# Mutating a minibinder against a STAS domain protein

The target is a STAS domain-containing protein from Bacillaceae.

Target sequence: MKDYSEKINYAQYAIDELSVPVVRMTDEIGILPLVGDLDTKRAQHLMESALEKGSQYKLKWLILDLSAVPIIDTMVADQLFKVIAGLQLLGIEVFISGIRPEIAQTMVSLGIKTEEIRSFSSLHQAVQYTNLFTRSLI

Starting binder sequence: SRLERFKRLFYEPLGGGPEDYDEEELEEEAEEMLELLGDIAYRALRIAVRHADDPEEKAEIAKNFARNMKKFRERRQ

Predicted structure:
């Protein structure tokens, strides 16, 4: 009888989903803040959350904030590339904030041209840039 | 197969076949995306179509996705 194991597995799935939320800044702009160590499991949940919420919310822009991610390895970088590529195929423009040079180099080595992905030193700068898309002129 | 399921996602919203896209070109783009990205391209399109409100939106998603696959390929050349 393994009801205990199944309840733990369900709770873990729920916790993982809550750990990688897409925050709506506007109707068309989302923010995906990552905090702490980014391993393969969290990167996979990132992928699912970003694609699901990007489609559900009809996002046009998503800010992927890496400011609080201290280390990223090659396997996690590959997963980030796939997340970004999937979003781009849906027509969602991805901005990166808080990216460090080694992460940027790894993404280039995986086939992402750095001039095709706008990056900012901080989330604040990325948000300010996106305000140009939400500001209405009469 | 994975490729055939991928191609059907374009045909179903467009009512049989892509009006604006060469079938051979679409197959080539789909094969490259599946080789490069594995399941992510298929999953992305399936998720987007699932969230569409009506058949017209599904067709628009499919057309836009095909256009973006072409752009993605061009960027890597």
């Amino acid at each position: 009888m393994k009801d205990y194991s199944e309840k733990i597995n369900y709770a873990q799935y729920a916790i993982d989903e809550l750990s990688v939320p897409v925050v709506r800044m506007t109707d068309e702009i989302g923010i995906l803040p990552l905090v702490g160590d980014l391993d393969t499991k969290r990167a996979q949940h990132l992928m699912e959350s970003a694609l699901e919420k990007g489609s559900q919310y009809k996002l046009k822009w998503l800010i992927l904030d890496l400011s609080a991610v201290p280390i990223i390895d090659t396997m996690v970088a590959d997963q980030l590339f796939k997340v970004i590529a999937g979003l781009q195929l849906l027509g969602i423009e991805v901005f990166i904030s808080g990216i460090r040079p080694e992460i940027a180099q790894t993404m280039v080595s995986l086939g992402i041209k750095t001039e095709e992905i706008r990056s900012f030193s901080s989330l604040h700068q990325a948000v300010q840039y996106t305000n140009l898309f939400t500001r209405s002129l009469i | 197969s994975r490729l055939e399921r991928f191609k059907r996602l374009f045909y179903e919203p467009l009512g049989g076949g892509p009006e604006d896209y060469d079938e051979e070109e679409l197959e080539e783009e789909a094969e490259e995306m599946l080789e490069l990205l594995g399941d992510i391209a298929y999953r992305a399109l399936r998720i987007a179509v699932r969230h569409a409100d009506d058949p017209e939106e599904k067709a628009e998603i499919a057309k836009n996705f095909a256009r973006n696959m072409k752009k993605f390929r061009e960027r890597r050349q």

All structures and binding effects here are model predictions, so experiments might tell a different story.

## 1. Ala44Val

Ala44Val, in the binder's third helix, sharply reduced predicted binding compared with the starting design. The alanine had nestled against target Leu51, Gly86 and Leu90, whereas the mutant could not be placed reliably on the target. Glycine lets a neighboring helix come very close, so there was probably no room for a branched side chain.

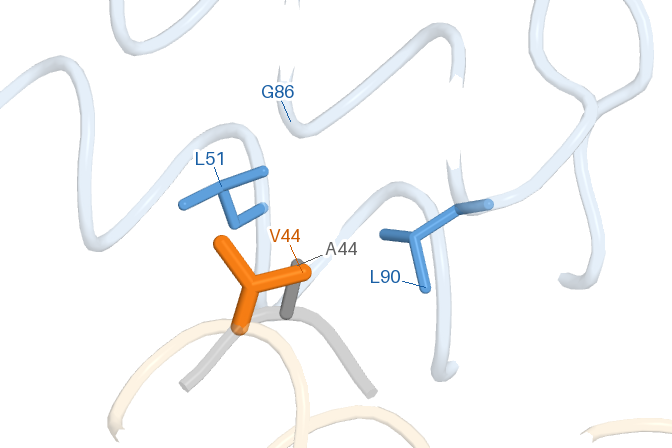
Ala44Val beside target Leu51, Gly86 and Leu90, with the old side chain in gray, the new one in orange and target residues in blue. Here and below, any dashes link polar atoms that lie close in one sampled model; the text goes by what most predictions agree on, which may be fewer bonds.

## 2. Asn68Ile

The Asn68Ile mutant ranked far lower than the starting design. Asn68, in the binder's fourth helix, had rested against target Leu89 and hydrogen-bonded to its backbone. An isoleucine side chain cannot make that bond, which may be why no convincing complex emerged.

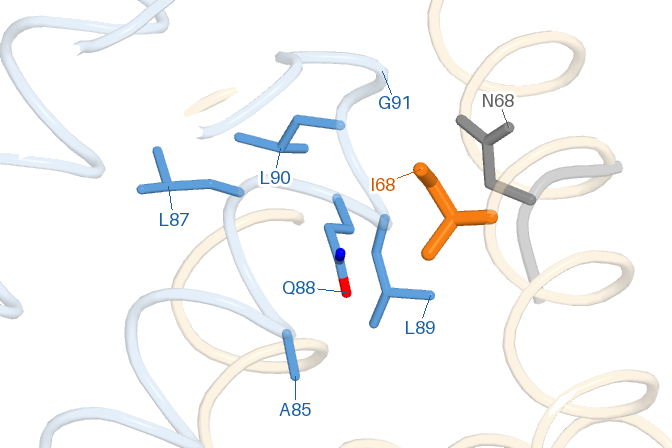
Asn68Ile laid onto the earlier design's pose, near target Gln88, Leu89 and Leu90.

## 3. Asn68Val

Predicted affinity fell steeply with Asn68Val. Valine lay against target Gln88 and Leu89, and binder Asn64 picked up a contact with that leucine, but the hydrogen bond was gone. Binder Ala44, Ala48 and Phe65 also lost their packing against target Leu90. The new contacts apparently could not make up for these losses.

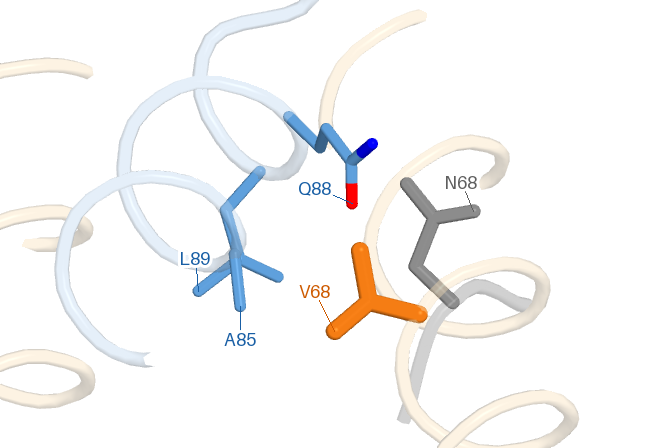
Asn68Val near target Ala85, Gln88 and Leu89, with the old binder laid onto the new pose.

## 4. Leu45Ala

Leu45Ala, in the third helix, made predicted binding much weaker. The leucine had only grazed target Leu90, yet without it the binder had no dependable placement. So faint a contact does not explain the loss; perhaps Leu45 supported the binder's own fold.

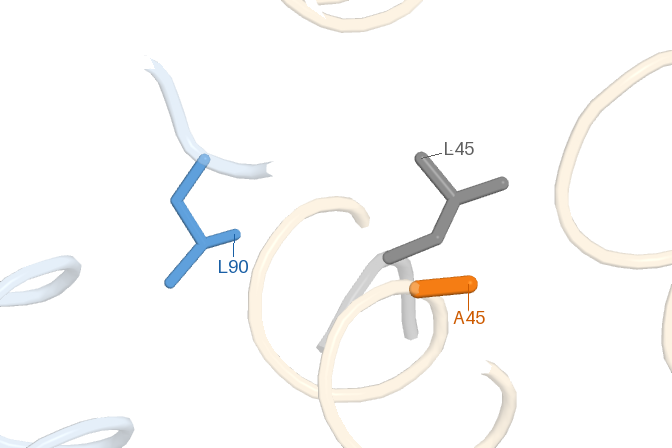
Leu45Ala next to target Leu90.

## 5. Asn68Asp

With Asn68Asp, predicted affinity was far lower, and no clear binding arrangement remained. Aspartate has nearly the shape of asparagine, but it is negatively charged and lacks the amide's hydrogen bond donor. This suggests that Asn68 donated its bond to the backbone carbonyl of target Leu89, which aspartate would tend to repel.

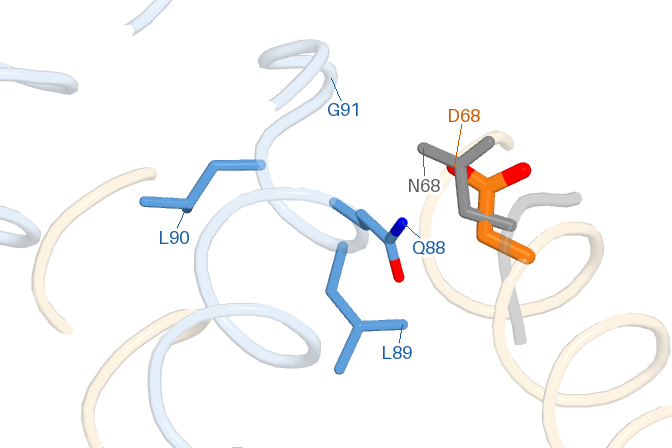
Asn68Asp with target Gln88, Leu89, Leu90 and Gly91.

## 6. Ala44Leu

Ala44Leu ranked far lower than the running best, still the starting design. Alanine's fit against target Leu51, Gly86 and Leu90 gave way to an uncertain complex. Leucine matches the greasy character of this patch, so its bulk was the likely problem.

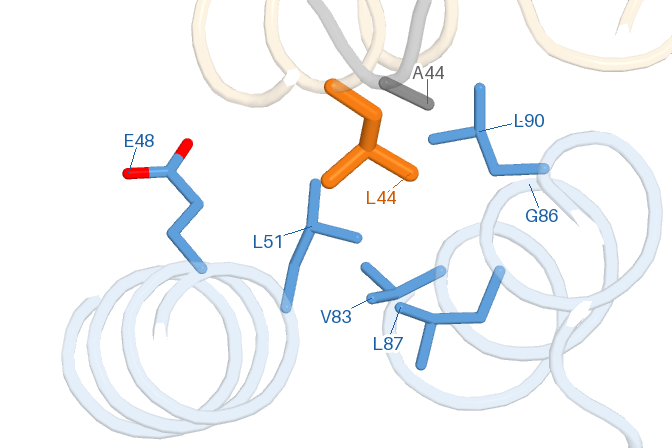
Ala44Leu among target residues including Leu51, Gly86 and Leu90.

## 7. Asn68Ala

Asn68Ala greatly reduced predicted binding, leaving no well-defined interface. Alanine is unlikely to clash and sits comfortably in helices, so the result pointed again to the missing amide and its bond to target Leu89.

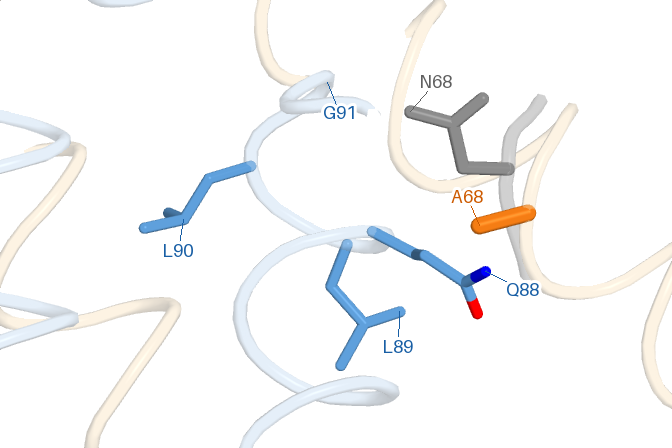
Asn68Ala alongside target Gln88, Leu89, Leu90 and Gly91.

## 8. Ala44Lys

Predicted binding was much weaker with Ala44Lys, and the binder's position became unreliable. Keeping the original arrangement would presumably have meant burying a long, charged side chain between target Leu51 and Leu90, where only a methyl group had been.

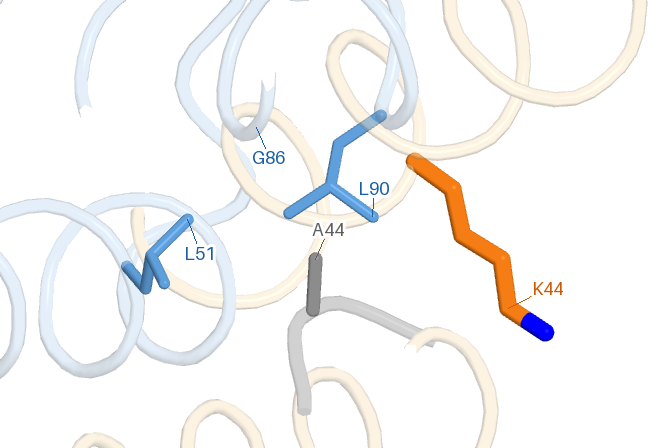
Ala44Lys laid onto the earlier design's pose, by target Leu51, Gly86 and Leu90.

## 9. Arg76His

Arg76His, near the end of the fourth helix, greatly improved predicted binding, and this mutant became the running best. Arginine had brushed target Phe81, Leu110 and Gly111, while histidine made similarly light contact with Phe81, Lys113 and Glu116. A shorter, mostly neutral side chain may suit this edge of the site, but the contacts do not account for so large a gain.

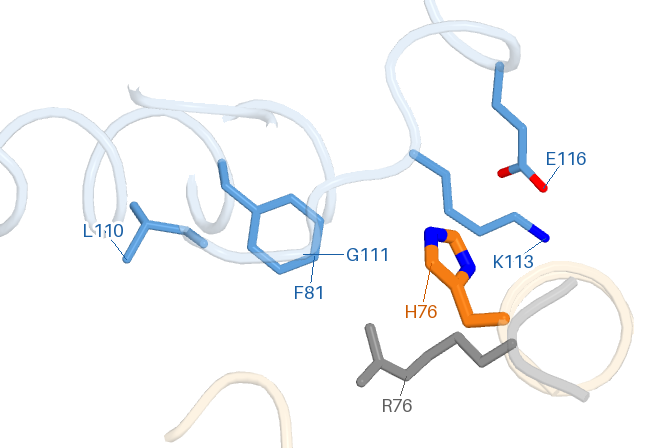
Arg76His with target Phe81, Leu110, Gly111, Lys113 and Glu116.

## 10. Ile40Thr

Predicted affinity rose when Ile40Thr was added in the third helix, making Ile40Thr/Arg76His the running best. Threonine kept isoleucine's contacts with target Met47 and Lys82. Elsewhere, binder Met33 lost its packing against target Leu89, and binder His51 lost a backbone hydrogen bond with target Lys58. A smaller, more polar residue might sit better beside a lysine, although no new contact explains the gain.

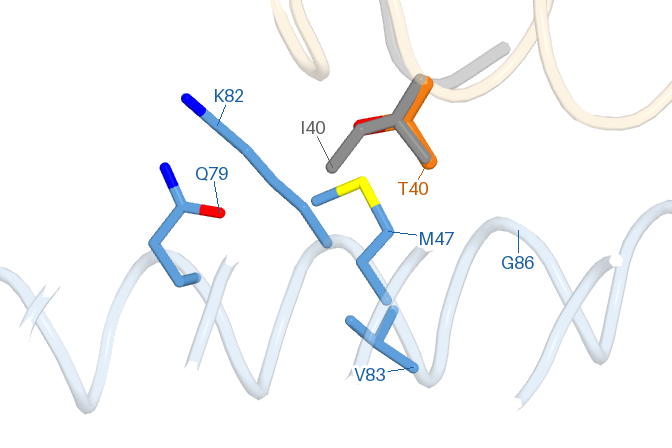
Ile40Thr near target residues including Met47 and Lys82.

## 11. Met69Tyr

Adding Met69Tyr to the double mutant lowered predicted affinity. Both side chains reached target Leu89 from the fourth helix, but with tyrosine present, binder Phe72 traded its contact with that leucine for one with target Phe81. The rigid ring may have nudged its neighbor out of a better position.

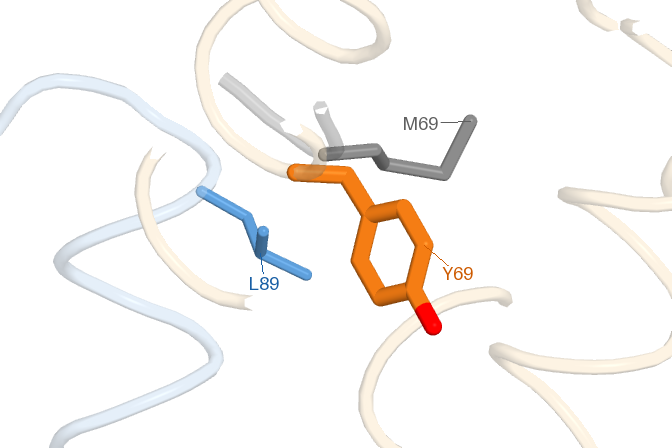
Met69Tyr against target Leu89.

## 12. Phe65Lys

The Phe65Lys mutant ranked far lower than the running best. The phenylalanine, in the fourth helix, had covered target Leu89 and Leu90, and with lysine no trustworthy complex was found. Swapping the ring for a flexible, charged chain probably removed a hydrophobic anchor.

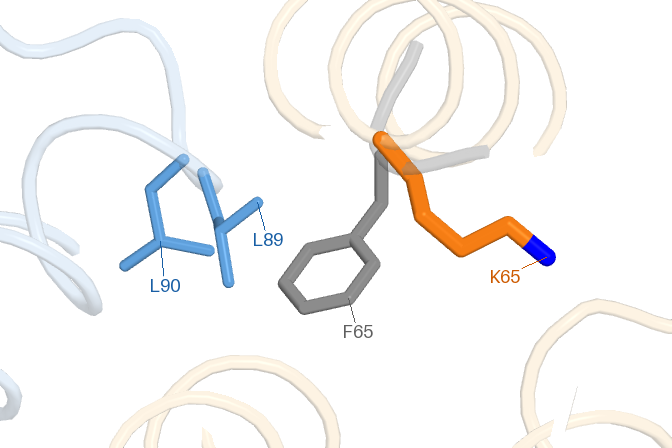
Phe65Lys laid onto the earlier design's pose, beside target Leu89 and Leu90.

## 13. Leu3Phe

Leu3Phe, in the first helix, made predicted binding weaker. Neither side chain touched the target consistently, and binder Met33 regained its contact with target Leu89. The interface offers no clear reason for the drop, which could reflect an indirect effect on the binder's fold.

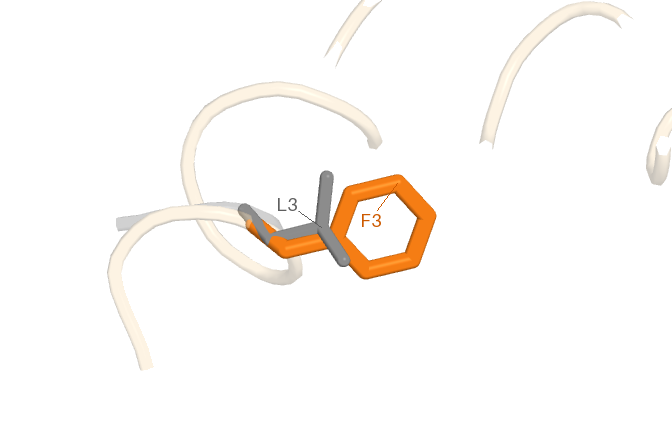
Leu3Phe, with no target residue close enough to be drawn.

## 14. Phe65Leu

Predicted affinity fell sharply with Phe65Leu. Where the ring had engaged target Leu89 and Leu90, leucine only skimmed Leu89. Binder Met69 also lost its packing on that residue as Met33 gained it, and binder Phe72 parted from target Ala85. Hydrophobic character alone seemed insufficient without phenylalanine's reach and broad face.

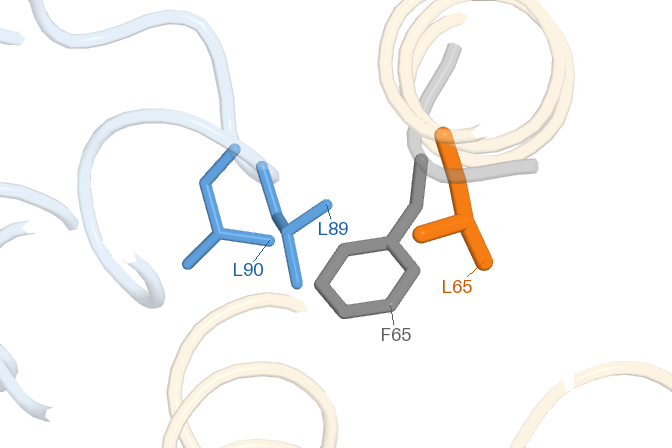
Phe65Leu with target Leu89 and Leu90.

## 15. Leu36Val

Leu36Val, in the second helix, left predicted binding essentially unchanged and was not kept. Leucine had hardly reached target Lys82, whereas valine settled against Phe81. Binder Met33, Ala48 and His51 regained contacts with target Leu89, Leu90 and Lys58, respectively, but binder Met69 and Phe72 both slipped off Leu89. The gains and losses may have canceled out.

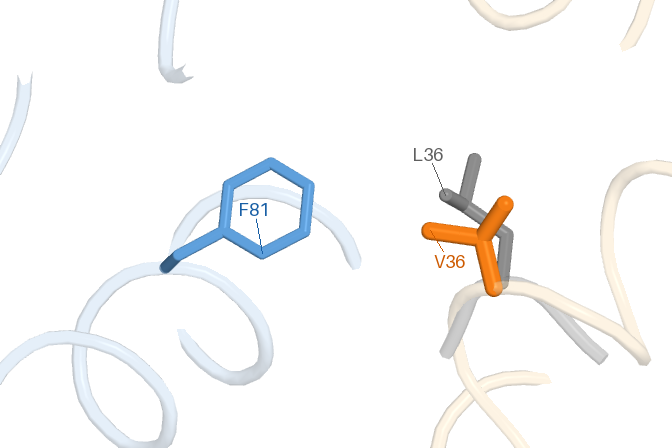
Leu36Val next to target Phe81.

## 16. Tyr21Phe

The Tyr21Phe mutant ranked about level with the running best and did not replace it. This binder loop position made no lasting contact with the target, with or without its hydroxyl group. Binder Met33 returned to target Leu89, to no evident benefit.

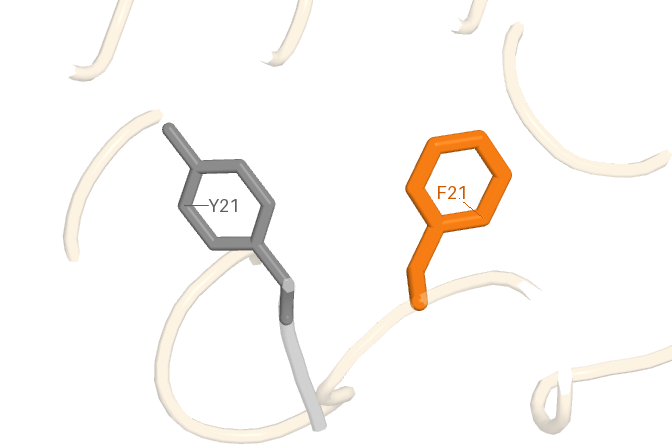
Tyr21Phe, with the old binder laid onto the new pose and no target residue near enough to be drawn.

## 17. Ala44Ile

Ala44Ile gave far lower predicted affinity. The close fit against target Leu51, Gly86 and Leu90 was replaced by no credible arrangement, just as with valine, leucine and lysine. All are larger than alanine, making lack of space the simplest shared explanation.

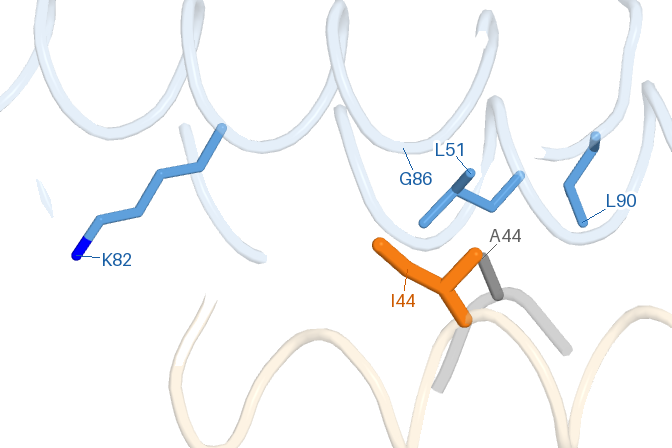
Ala44Ile among target Leu51, Lys82, Gly86 and Leu90.

## What this target wants from a binder

The best design overall was Ile40Thr/Arg76His, which ranked far higher than the start and had a confidently predicted interface.

Final binder sequence: SRLERFKRLFYEPLGGGPEDYDEEELEEEAEEMLELLGDTAYRALRIAVRHADDPEEKAEIAKNFARNMKKFRERHQ

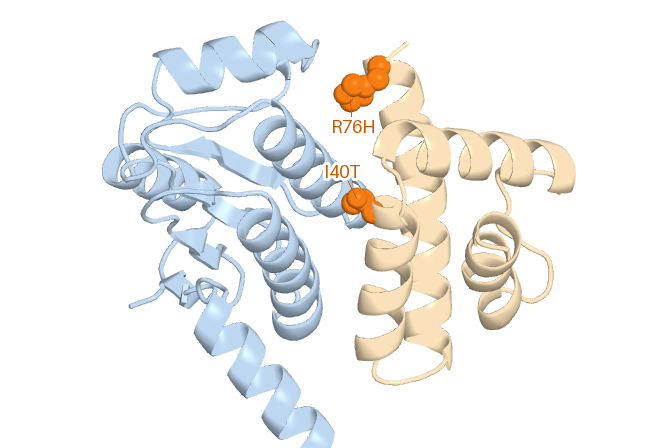
The final complex, with the target in pale blue, the binder in pale orange and the Ile40Thr/Arg76His side chains as orange spheres.

The predictions favor a binder whose third and fourth helices fit closely over the hydrophobic patch formed by target Leu51, Ala85, Gly86, Leu89 and Leu90. On the binder, that means a tiny alanine at 44, an aromatic phenylalanine at 65, and an asparagine at 68 to hydrogen-bond to the target backbone. Binder Leu37, Met69 and Phe72 complete the nonpolar packing, and Leu45 appears worth keeping despite its marginal contact.

Around this core, binder Arg43, Arg50 and Glu57 formed salt bridges with target Glu48, Glu52 and Lys58, respectively, while binder His51 and Arg75 made hydrogen bonds with target Glu52 and Lys113. These positions were never mutated, so their importance is untested. The predicted gains came from smaller polar residues, threonine at 40 and especially histidine at 76.

The predictions argue against adding bulk at binder position 44, removing the amide at 68, giving up the ring at 65, or putting tyrosine at 69.